# Side-chain swaps in a minibinder against an SGNH/GDSL hydrolase

The target is an SGNH/GDSL hydrolase family protein.

Target sequence: MKDTPPPVGAAFDYSNLSERPPGRVLELLRHRFSGVDRVESRIAVYASQWHEHNLGALAGTAPLWVALGDSITQGVGASSFARGWVMRAHQALDADHVPHRVLNLSVSGARTADVVAHQIPAMIELGVSPALVTVLIGSNDMLRHDHRASLSDHYGQLLHALPHGALVAMPVRTLGPLLTVKRQVEQAAAQGRVVVVPVRLGLRNHSEDHFHPNDLGHQSLADDFLGVLRTRLAVDAQA

Starting binder: DEARKYVDFATDLFQFFVENVDDDDDDDDDDGISHSDMPFFLADPFKQLSGDTEEDREAYAELVDRLREIM

Modelled complex:
């Protein structure tokens, strides 16, 4: 028998916490708005919880779900780790007897370029094909003019780098720079490269920082992804 | 109600930008963030301000008017 390679978990050193220091504007916003401070204070806690969850996912045998994105995909804005949209969708699929092991590679503050440069390479380095890949990214790209100006180019790179059949979240209604991105995603979906997840978040779906989704917002995101997943699973079962 | 809270927050956020954010992008003390970025702190791409309710549409219209008056 060949020598057993070391466990993947022992070699996988991935941090869900950004190495980028907090910006001065965000620090001032936390000081000025207590709701911003309270929501932001949970980032490190949720990143630590995802790190531990990821170690379990690496050791498991269920089909692999890799979740890509930013603080929203970590569950920031939810009242607890279990109430973030990824955990909600995971629990719902488990209740439907379609279990996954979730490897969450999202990083709070991540922009589209960070998914391309860091998260997708980390996913590829695992050496296994995920059964499910989800991407929810773009909120942080909108916060600075130069990142908005580069958004379309970075989304093109993202769509090229994603595995076929990846689920890509896209708001039902889009304005400004994201309108071009929506067209890029829809074109990629028409070509069969990705699957669009239409998402809808209203004014009542945001936490006390008025930016991240609250518990109802995370449930809404989970439902949007589940709707697409259940349709895909029904079609696959008929084939 | 939630729409009113959002409009009040947005108004306070705009005043925060006026008071604390440098209008000069070339002086990156503010993380490269300028006054022109302020609306995008409110218009998260996954947020649908026009919503499905009359209250949401009224809140969005009021926000636009407040931003025009301040900018």
């Amino acid at each position: 028998m060949k020598d057993t390679p070391p466990p993947v978990g022992a070699a996988f050193d991935y941090s869900n916490l950004s190495e980028r220091p907090p910006g001065r504007v965000l620090e001032l916003l936390r000081h000025r708005f207590s709701g911003v401070d309270r929501v932001e204070s949970r980032i490190a806690v949720y990143a630590s919880q995802w790190h531990e969850h990821n170690l379990g996912a690496l050791a498991g045998t269920a089909p692999l779900w890799v979740a890509l994105g930013d603080s929203i995909t970590q569950g920031v804005g939810a009242s607890s780790f279990a109430r973030g949209w990824v955990m909600r969708a995971h629990q719902a699929l488990d209740a439907d007897h379609v279990p996954h092991r979730v490897l969450n590679l999202s990083v709070s503050g991540a922009r589209t370029a960070d998914v391309v440069a860091h998260q997708i390479p980390a996913m590829i380095e695992l050496g296994v094909s995920p059964a499910l890949v989800t991407v929810l990214i773009g909120s942080n790209d909108m916060l600075r003019h130069d990142h908005r100006a580069s958004l379309s180019d970075h989304y093109g790179q993202l769509l090229h780098a994603l595995p076929h059949g990846a689920l890509v979240a896209m708001p039902v209604r889009t304005l400004g720079p994201l309108l071009t991105v929506k067209r890029q995603v829809e074109q990629a979906a028409a070509q069969g490269r990705v699957v669009v997840v239409p998402v809808r978040l209203g004014l009542r779906n945001h936490s006390e920082d008025h930016f991240h989704p609250n518990d109802l917002g995370h449930q809404s995101l989970a439902d949007d992804f589940l709707g697409v997943l259940r349709t895909r699973l029904a079609v696959d079962a008929q084939a | 109600d939630e729409a009113r809270k959002y409009v009040d927050f947005a108004t306070d956020l705009f005043q925060f930008f006026v008071e604390n954010v440098d209008d000069d992008d070339d002086d990156d003390d503010d993380d490269g963030i300028s006054h022109s970025d302020m609306p995008f702190f409110l218009a998260d791409p996954f947020k649908q301000l026009s919503g499905d309710t009359e209250e949401d549409r009224e809140a969005y219209a009021e926000l636009v008017d407040r931003l025009r008056e301040i900018m």

All structures and outcomes here are model predictions, not experimental results.

## Round 1: phenylalanine 40 to leucine, phenylalanine 46 to asparagine

Bottom line on these swaps: far poorer predicted binding. In the binder's second helix, Phe40 had rested against the target's Met142, Arg148 and Pro177, and Phe46 against its Leu136, Pro171 and Val199. The variant could not be placed reliably. Shrinking one greasy side chain and making the other polar plausibly cost too much hydrophobic contact, so the starting design stayed.

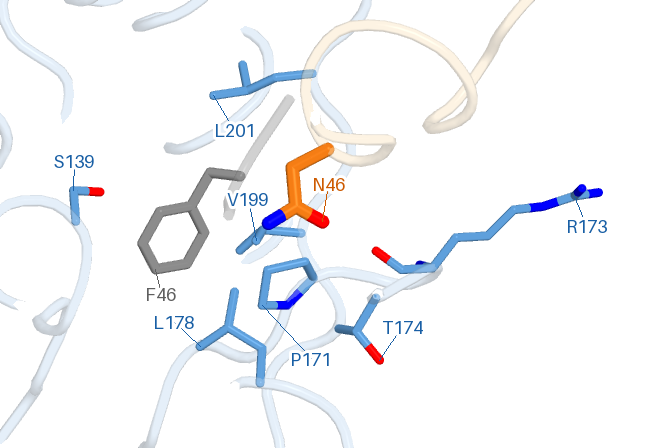
Phenylalanine 46 to asparagine near target Pro171, Val199 and Leu201, with the old side chain gray, the new one orange and target residues blue. These views use one predicted model apiece and draw its polar contacts as dashes; only those that persist from model to model count as bonds in the text.

## Round 2: phenylalanine 40 to tyrosine, leucine 49 to histidine

This pair strengthened predicted binding and became the current lead. Tyr40 kept an aromatic ring against the target's Met142 and Arg148 but left Pro177. Further along the helix, His49 met target Leu201 and Gly202, where leucine had touched Leu203. The binder also shifted, bringing its Phe9 against target Val36 and Asp209, so neither swap can take sole credit.

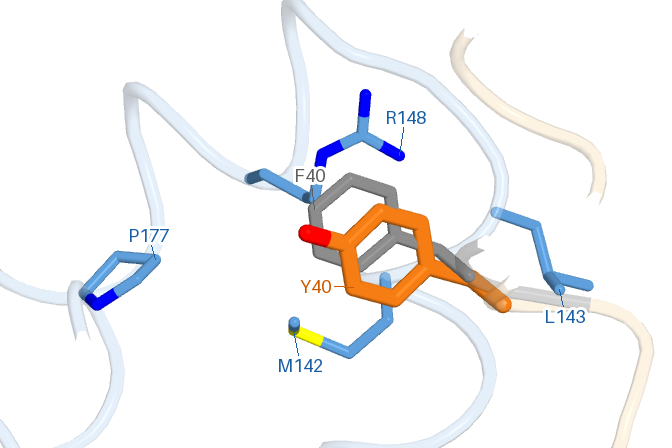
Phenylalanine 40 to tyrosine beside target Met142, Arg148 and Pro177.

## Round 3: serine 36 to isoleucine, aspartate 52 to glutamine

Against the current lead, this pair lost on predicted binding by a wide margin. Ser36, in the second helix, had only grazed the target's Arg148, and isoleucine made no lasting contact. Loop position 52 made none before or after. The binder moved, and its Phe9 left target Val36 and Asp209, but local contacts don't explain so large a drop.

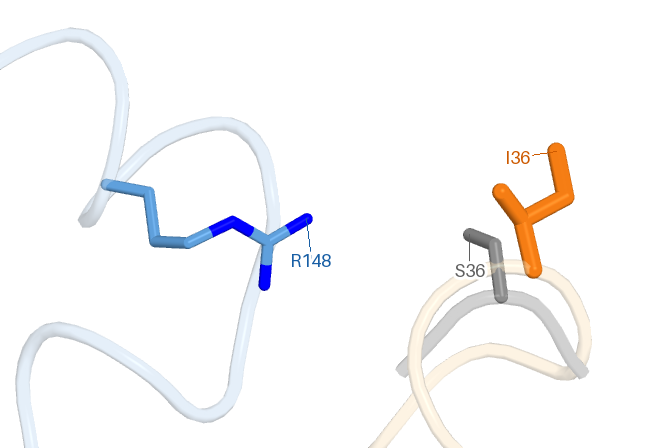
Serine 36 to isoleucine near target Arg148.

## Round 4: phenylalanine 9 to arginine, serine 36 to aspartate

This variant was predicted to bind far less strongly. Phe9, in the binder's first helix, had nestled among the target's Phe33, Val36, Asp209 and His210, and no dependable binding position emerged. A flexible, charged arginine seems a poor substitute for a ring in that partly greasy site, although the new charge at 36 may have mattered too.

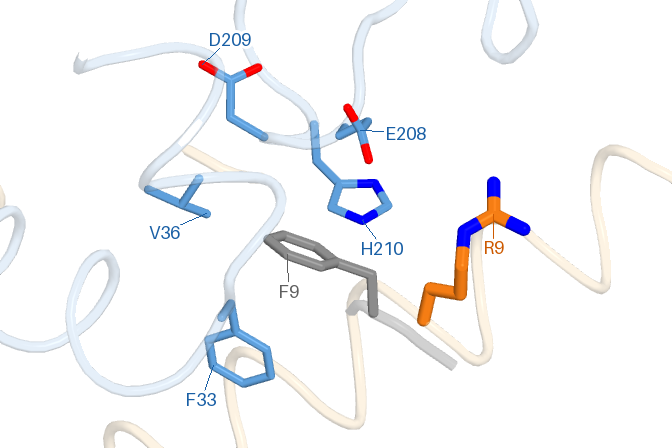
Phenylalanine 9 to arginine among target Phe33, Val36, Asp209 and His210.

## Round 5: lysine 5 to valine, phenylalanine 41 to methionine

Given these swaps, the variant was expected to fall short of the current lead in binding. Position 5, in the first helix, only brushed the target's His210 either way. Phe41, in the second, had bridged target Leu29 and Leu143, whereas methionine reached only Leu143. The ring's broader surface may have been missed, though the swaps weren't separated.

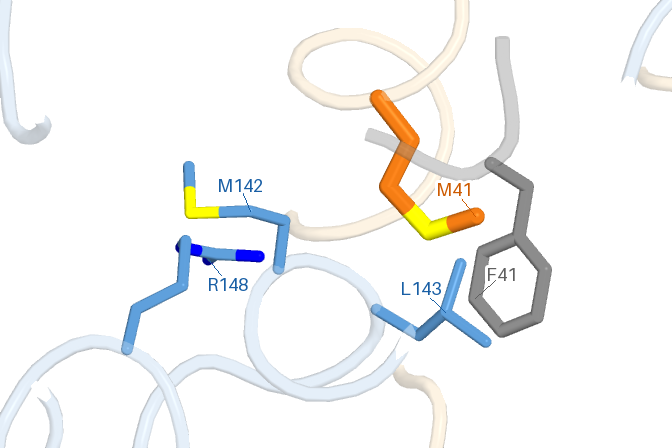
Phenylalanine 41 to methionine near target Met142, Leu143 and Arg148, with the old binder overlaid on the new pose.

## Round 6: serine 50 to alanine

This swap tightened the binder's predicted grip and was carried forward. Ser50, in the loop after the second helix, had no stable partner. Ala50 touched the target's Leu203 and hydrogen-bonded through its backbone to target Arg173. A methyl group plausibly suits a leucine neighbor better than a hydroxyl does. The binder also resettled, bringing its Leu13 against target Leu29 and its Phe17 against target Val25.

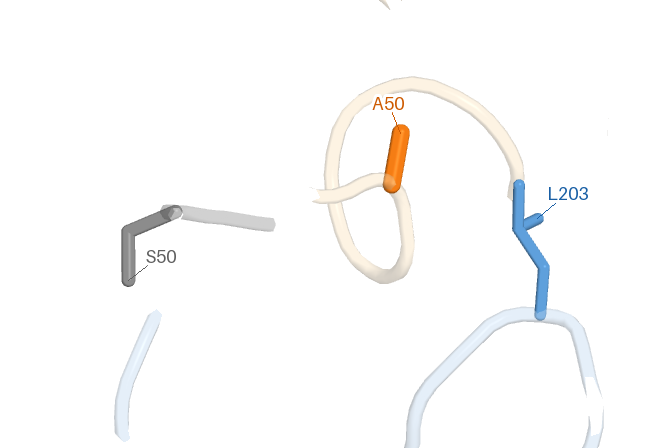
Serine 50 to alanine beside target Leu203, with the old binder overlaid on the new pose.

## Round 7: phenylalanine 9 to histidine, aspartate 27 to glycine

The verdict on this pair was much poorer predicted binding. Phe9 had been sitting against the target's Phe33, Val36 and His210, while loop residue Asp27 had no regular partner. The variant found no convincing placement. Histidine keeps a ring but is smaller and more polar, and glycine makes a loop floppier, so either could have contributed.

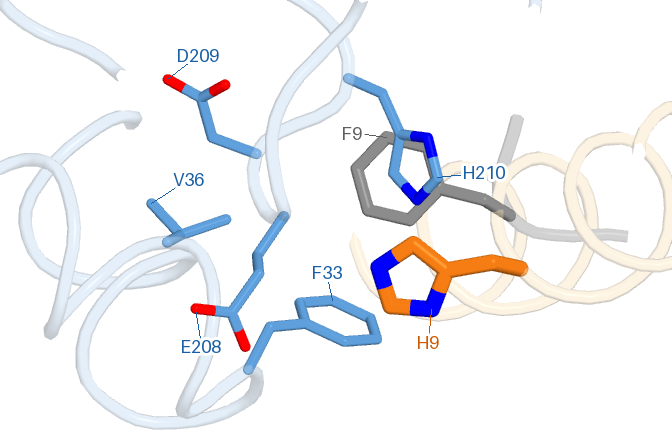
Phenylalanine 9 to histidine near target Phe33, Val36 and His210.

## Round 8: aspartate 12 to isoleucine, aspartate 27 to glutamine

These swaps greatly weakened predicted binding. Asp12, in the first helix, had leaned on the target's Phe33, and Asp27 had no lasting contact. The resulting complex was too uncertain to read. Both swaps removed negative charge, and branched isoleucine might fit awkwardly in the helix, but the cause remained unresolved.

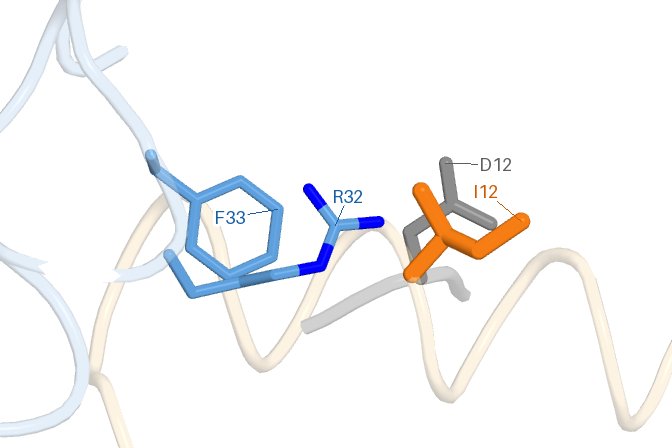
Aspartate 12 to isoleucine near target Arg32 and Phe33, with the variant overlaid on the earlier pose.

## Round 9: phenylalanine 9 to histidine

On its own, this swap lost heavily to the current lead on modelled binding. Again there was no reliable placement, so histidine was enough for a collapse like that of round 7. Together with the arginine result, this suggested that the site around the target's Phe33 and Val36 needs a large nonpolar side chain.

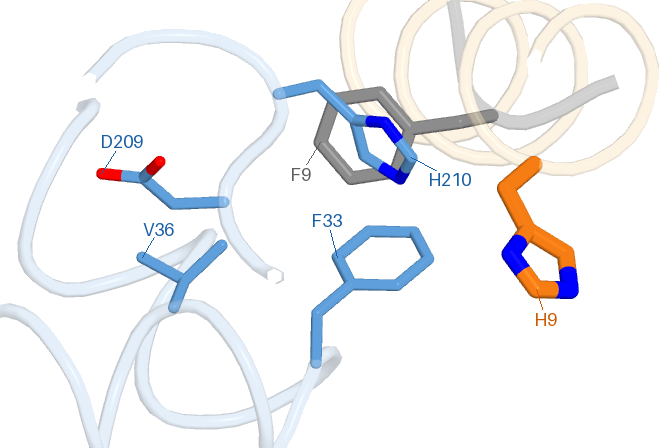
Phenylalanine 9 to histidine among target Phe33, Val36, Asp209 and His210.

## Round 10: aspartate 44 to asparagine

The Asn44 variant was predicted to bind much less strongly. Asp44, in the second helix, had only skimmed the target's Leu175. Asparagine hydrogen-bonded to the backbone of target Ser139 and touched Met142, but the binder shifted, and its Leu13 and Phe17 lost the contacts gained in round 6. The new hydrogen bond may have favored a poorer overall fit.

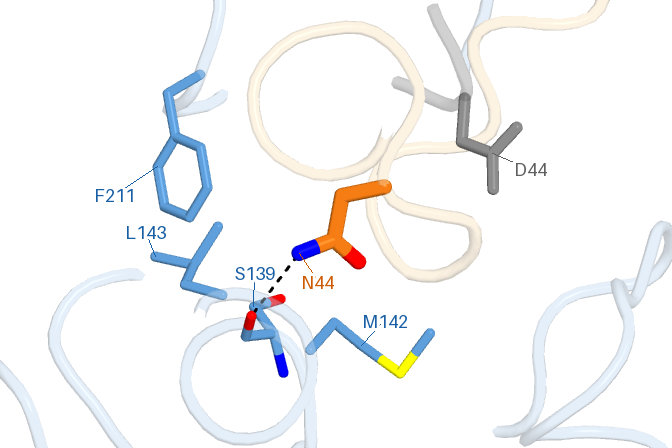
Aspartate 44 to asparagine near target Ser139 and Met142, with the old binder overlaid on the new pose.

## Round 11: glutamate 2 to alanine, aspartate 31 to serine

With these swaps, binding was expected to fall well short of the current lead. Ala2, at the start of the first helix, kept glutamate's contacts with the target's Leu203 and Arg204. Loop position 31 stayed at the fringe, moving from target Gly23 and Arg144 toward Arg24 and Val25. The clearer damage was remote: binder His49 lost its backbone hydrogen bond to target Leu203, and binder Ala50 left that residue too. Why was unclear.

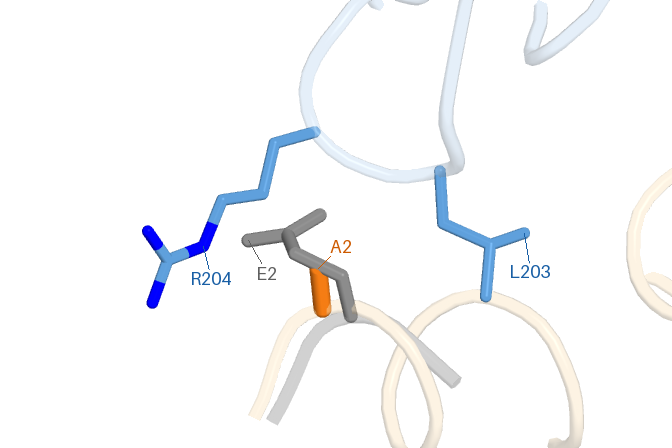
Glutamate 2 to alanine beside target Leu203 and Arg204.

## Round 12: glutamate 54 to proline

This change left the predicted grip about as it was and wasn't kept. Position 54, in the third helix, engaged the target with neither side chain. Proline often disrupts helices, but is usually better tolerated near their start, as here.

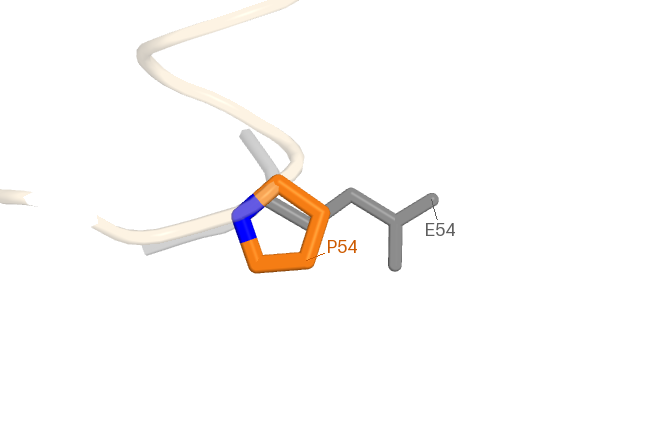
Glutamate 54 to proline, with no target residue close enough to draw.

## Round 13: glutamate 2 to alanine, proline 45 to histidine

Bottom line on this pair: improved predicted binding, and it became the current lead. Ala2 again kept its contacts with the target's Leu203 and Arg204. Pro45, in the second helix, had no consistent partner, but His45 lay against target His206 and Phe211 and hydrogen-bonded to the backbone of target His210. A polar ring suits that mix of aromatic surface and exposed backbone. This makes His45 the likelier contributor, though it was never tested alone.

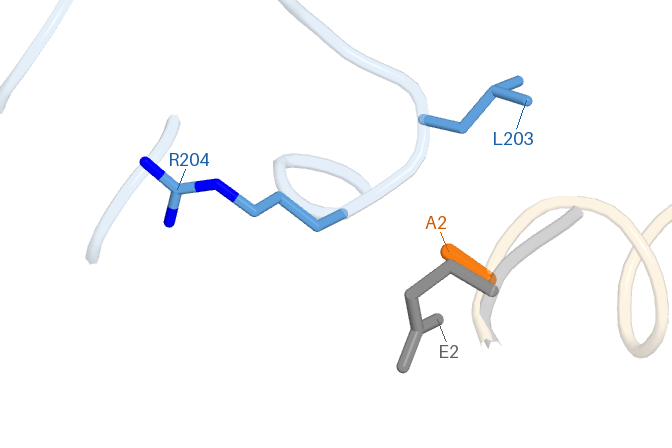
Glutamate 2 to alanine next to target Leu203 and Arg204.

## Round 14: aspartate 31 to leucine

This swap left predicted binding essentially unchanged and wasn't adopted. In the current lead, Asp31 hydrogen-bonded to the backbone of the target's Arg24 and Val25 and, through its own backbone, to target Arg144. Leucine kept only a nonpolar contact with Val25. Exposed hydrogen bonds compete with water, which may explain why they were dispensable.

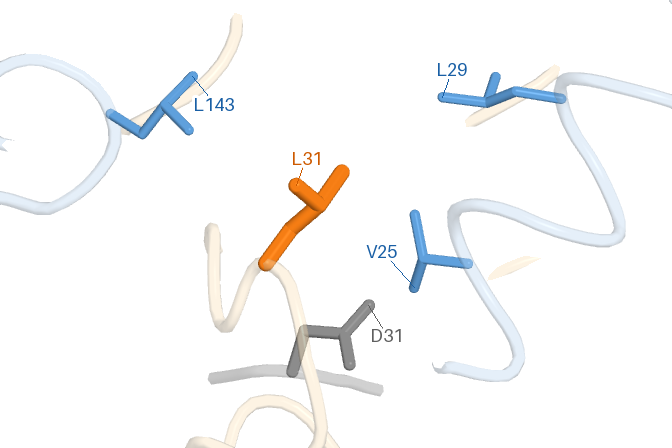
Aspartate 31 to leucine near target Val25, Leu29 and Leu143, with the old binder overlaid on the new pose.

## Round 15: aspartate 29 to glycine, methionine 71 to leucine

This pair roughly tied with the current lead on computed binding, so the lead stayed. Loop position 29 traded a glancing contact with the target's Arg24 for one with Arg144. The binder's last residue had no steady hold on the target in either form, so there was apparently little to lose.

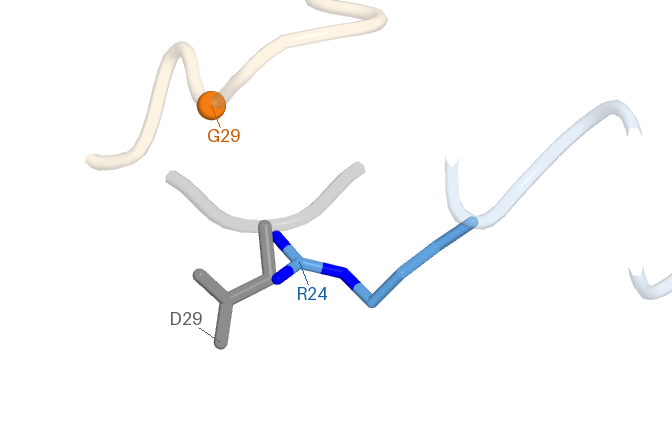
Aspartate 29 to glycine near target Arg24.

## Round 16: methionine 38 to glycine, phenylalanine 41 to leucine

This variant was predicted to bind less strongly. In the second helix, glycine gave up Met38's faint contact with the target's Val25. Phe41 had spanned target Met142, Leu143 and Phe211, but leucine reached only Leu143, as methionine had in round 5. That again pointed to the ring's reach, although glycine could also have destabilized the helix.

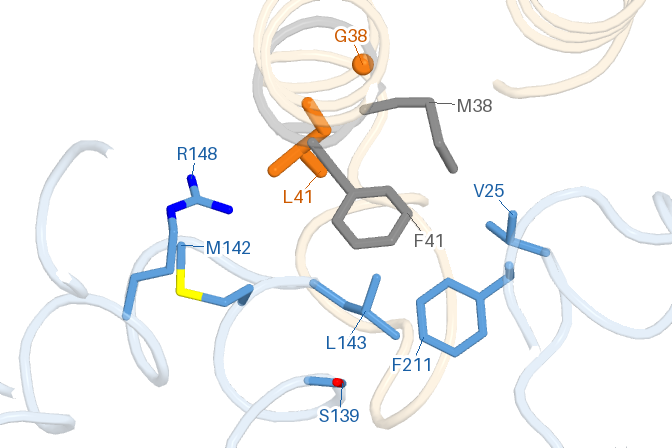
Phenylalanine 41 to leucine and methionine 38 to glycine near target Val25, Met142, Leu143 and Phe211.

## Round 17: aspartate 29 to glutamate

Given this swap, the variant was expected to roughly equal the current lead in binding, and it wasn't retained. Aspartate had grazed the target's Arg24. The longer glutamate also brushed target Gly23 and Arg144 but formed no salt bridge, consistent with a peripheral position.

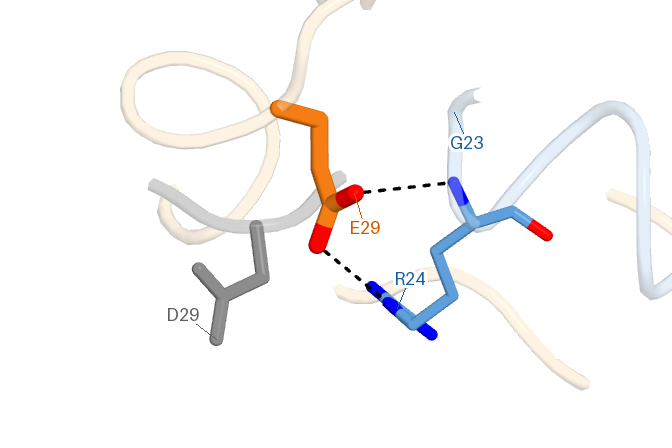
Aspartate 29 to glutamate near target Gly23 and Arg24.

## Round 18: aspartate 12 to alanine

This swap kept the predicted grip much the same, and the current lead stood. Alanine still touched the target's Phe33, so the charge at 12 appeared unnecessary. Round 8's drop therefore more likely involved isoleucine's shape, the swap at 27, or the combination.

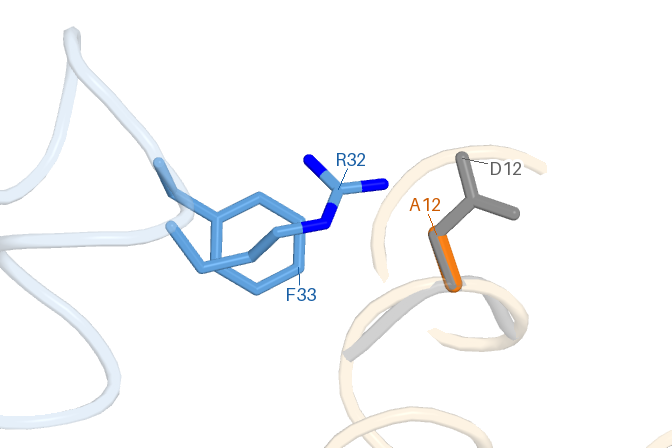
Aspartate 12 to alanine beside target Arg32 and Phe33.

## The final design

The best design came from round 13 and was predicted to bind far better than the start, with a confidently modelled interface. It carried glutamate 2 to alanine, phenylalanine 40 to tyrosine, proline 45 to histidine, leucine 49 to histidine and serine 50 to alanine.

Final binder: DAARKYVDFATDLFQFFVENVDDDDDDDDDDGISHSDMPYFLADHFKQHAGDTEEDREAYAELVDRLREIM

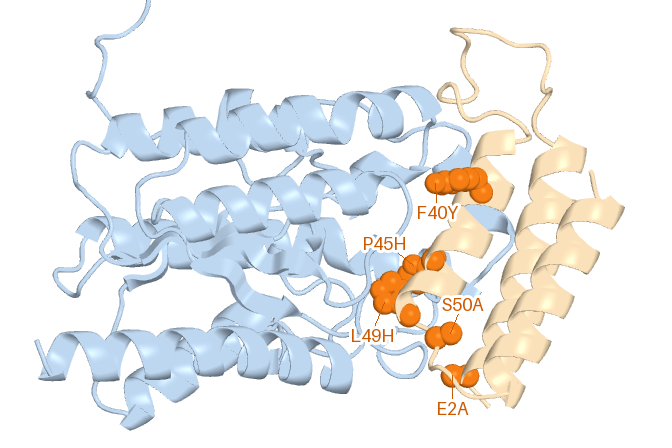
The final complex, with the target pale blue, the binder pale orange and side chains that differ from the start as orange spheres.

## What this target wants

The predictions favored a hydrophobic face on the binder's first helix, with Phe9, Leu13, Phe16 and Phe17 covering the target's Val25, Leu29, Phe33 and Val36. Position 9 had the clearest need for a large nonpolar ring.

On the second helix, they favored Phe41 across the target's Met142, Leu143 and Phe211, with Tyr40 against its Arg148, though both positions were only changed in paired swaps. Binder Asp37, never varied, formed a salt bridge with that arginine. Around the target's Leu203, His206 and His210, the favored design combined packing with backbone hydrogen bonds, using histidines at 45 and 49 and a small nonpolar alanine at 50.

The predictions argued against polar replacements at binder position 9, asparagine at 44 and, less certainly, nonaromatic residues at 41. Variants altering 27, 36 or 46 also fared badly, always alongside another swap. Positions 12, 29, 31, 54 and 71 each tolerated at least one substitution without a predicted gain.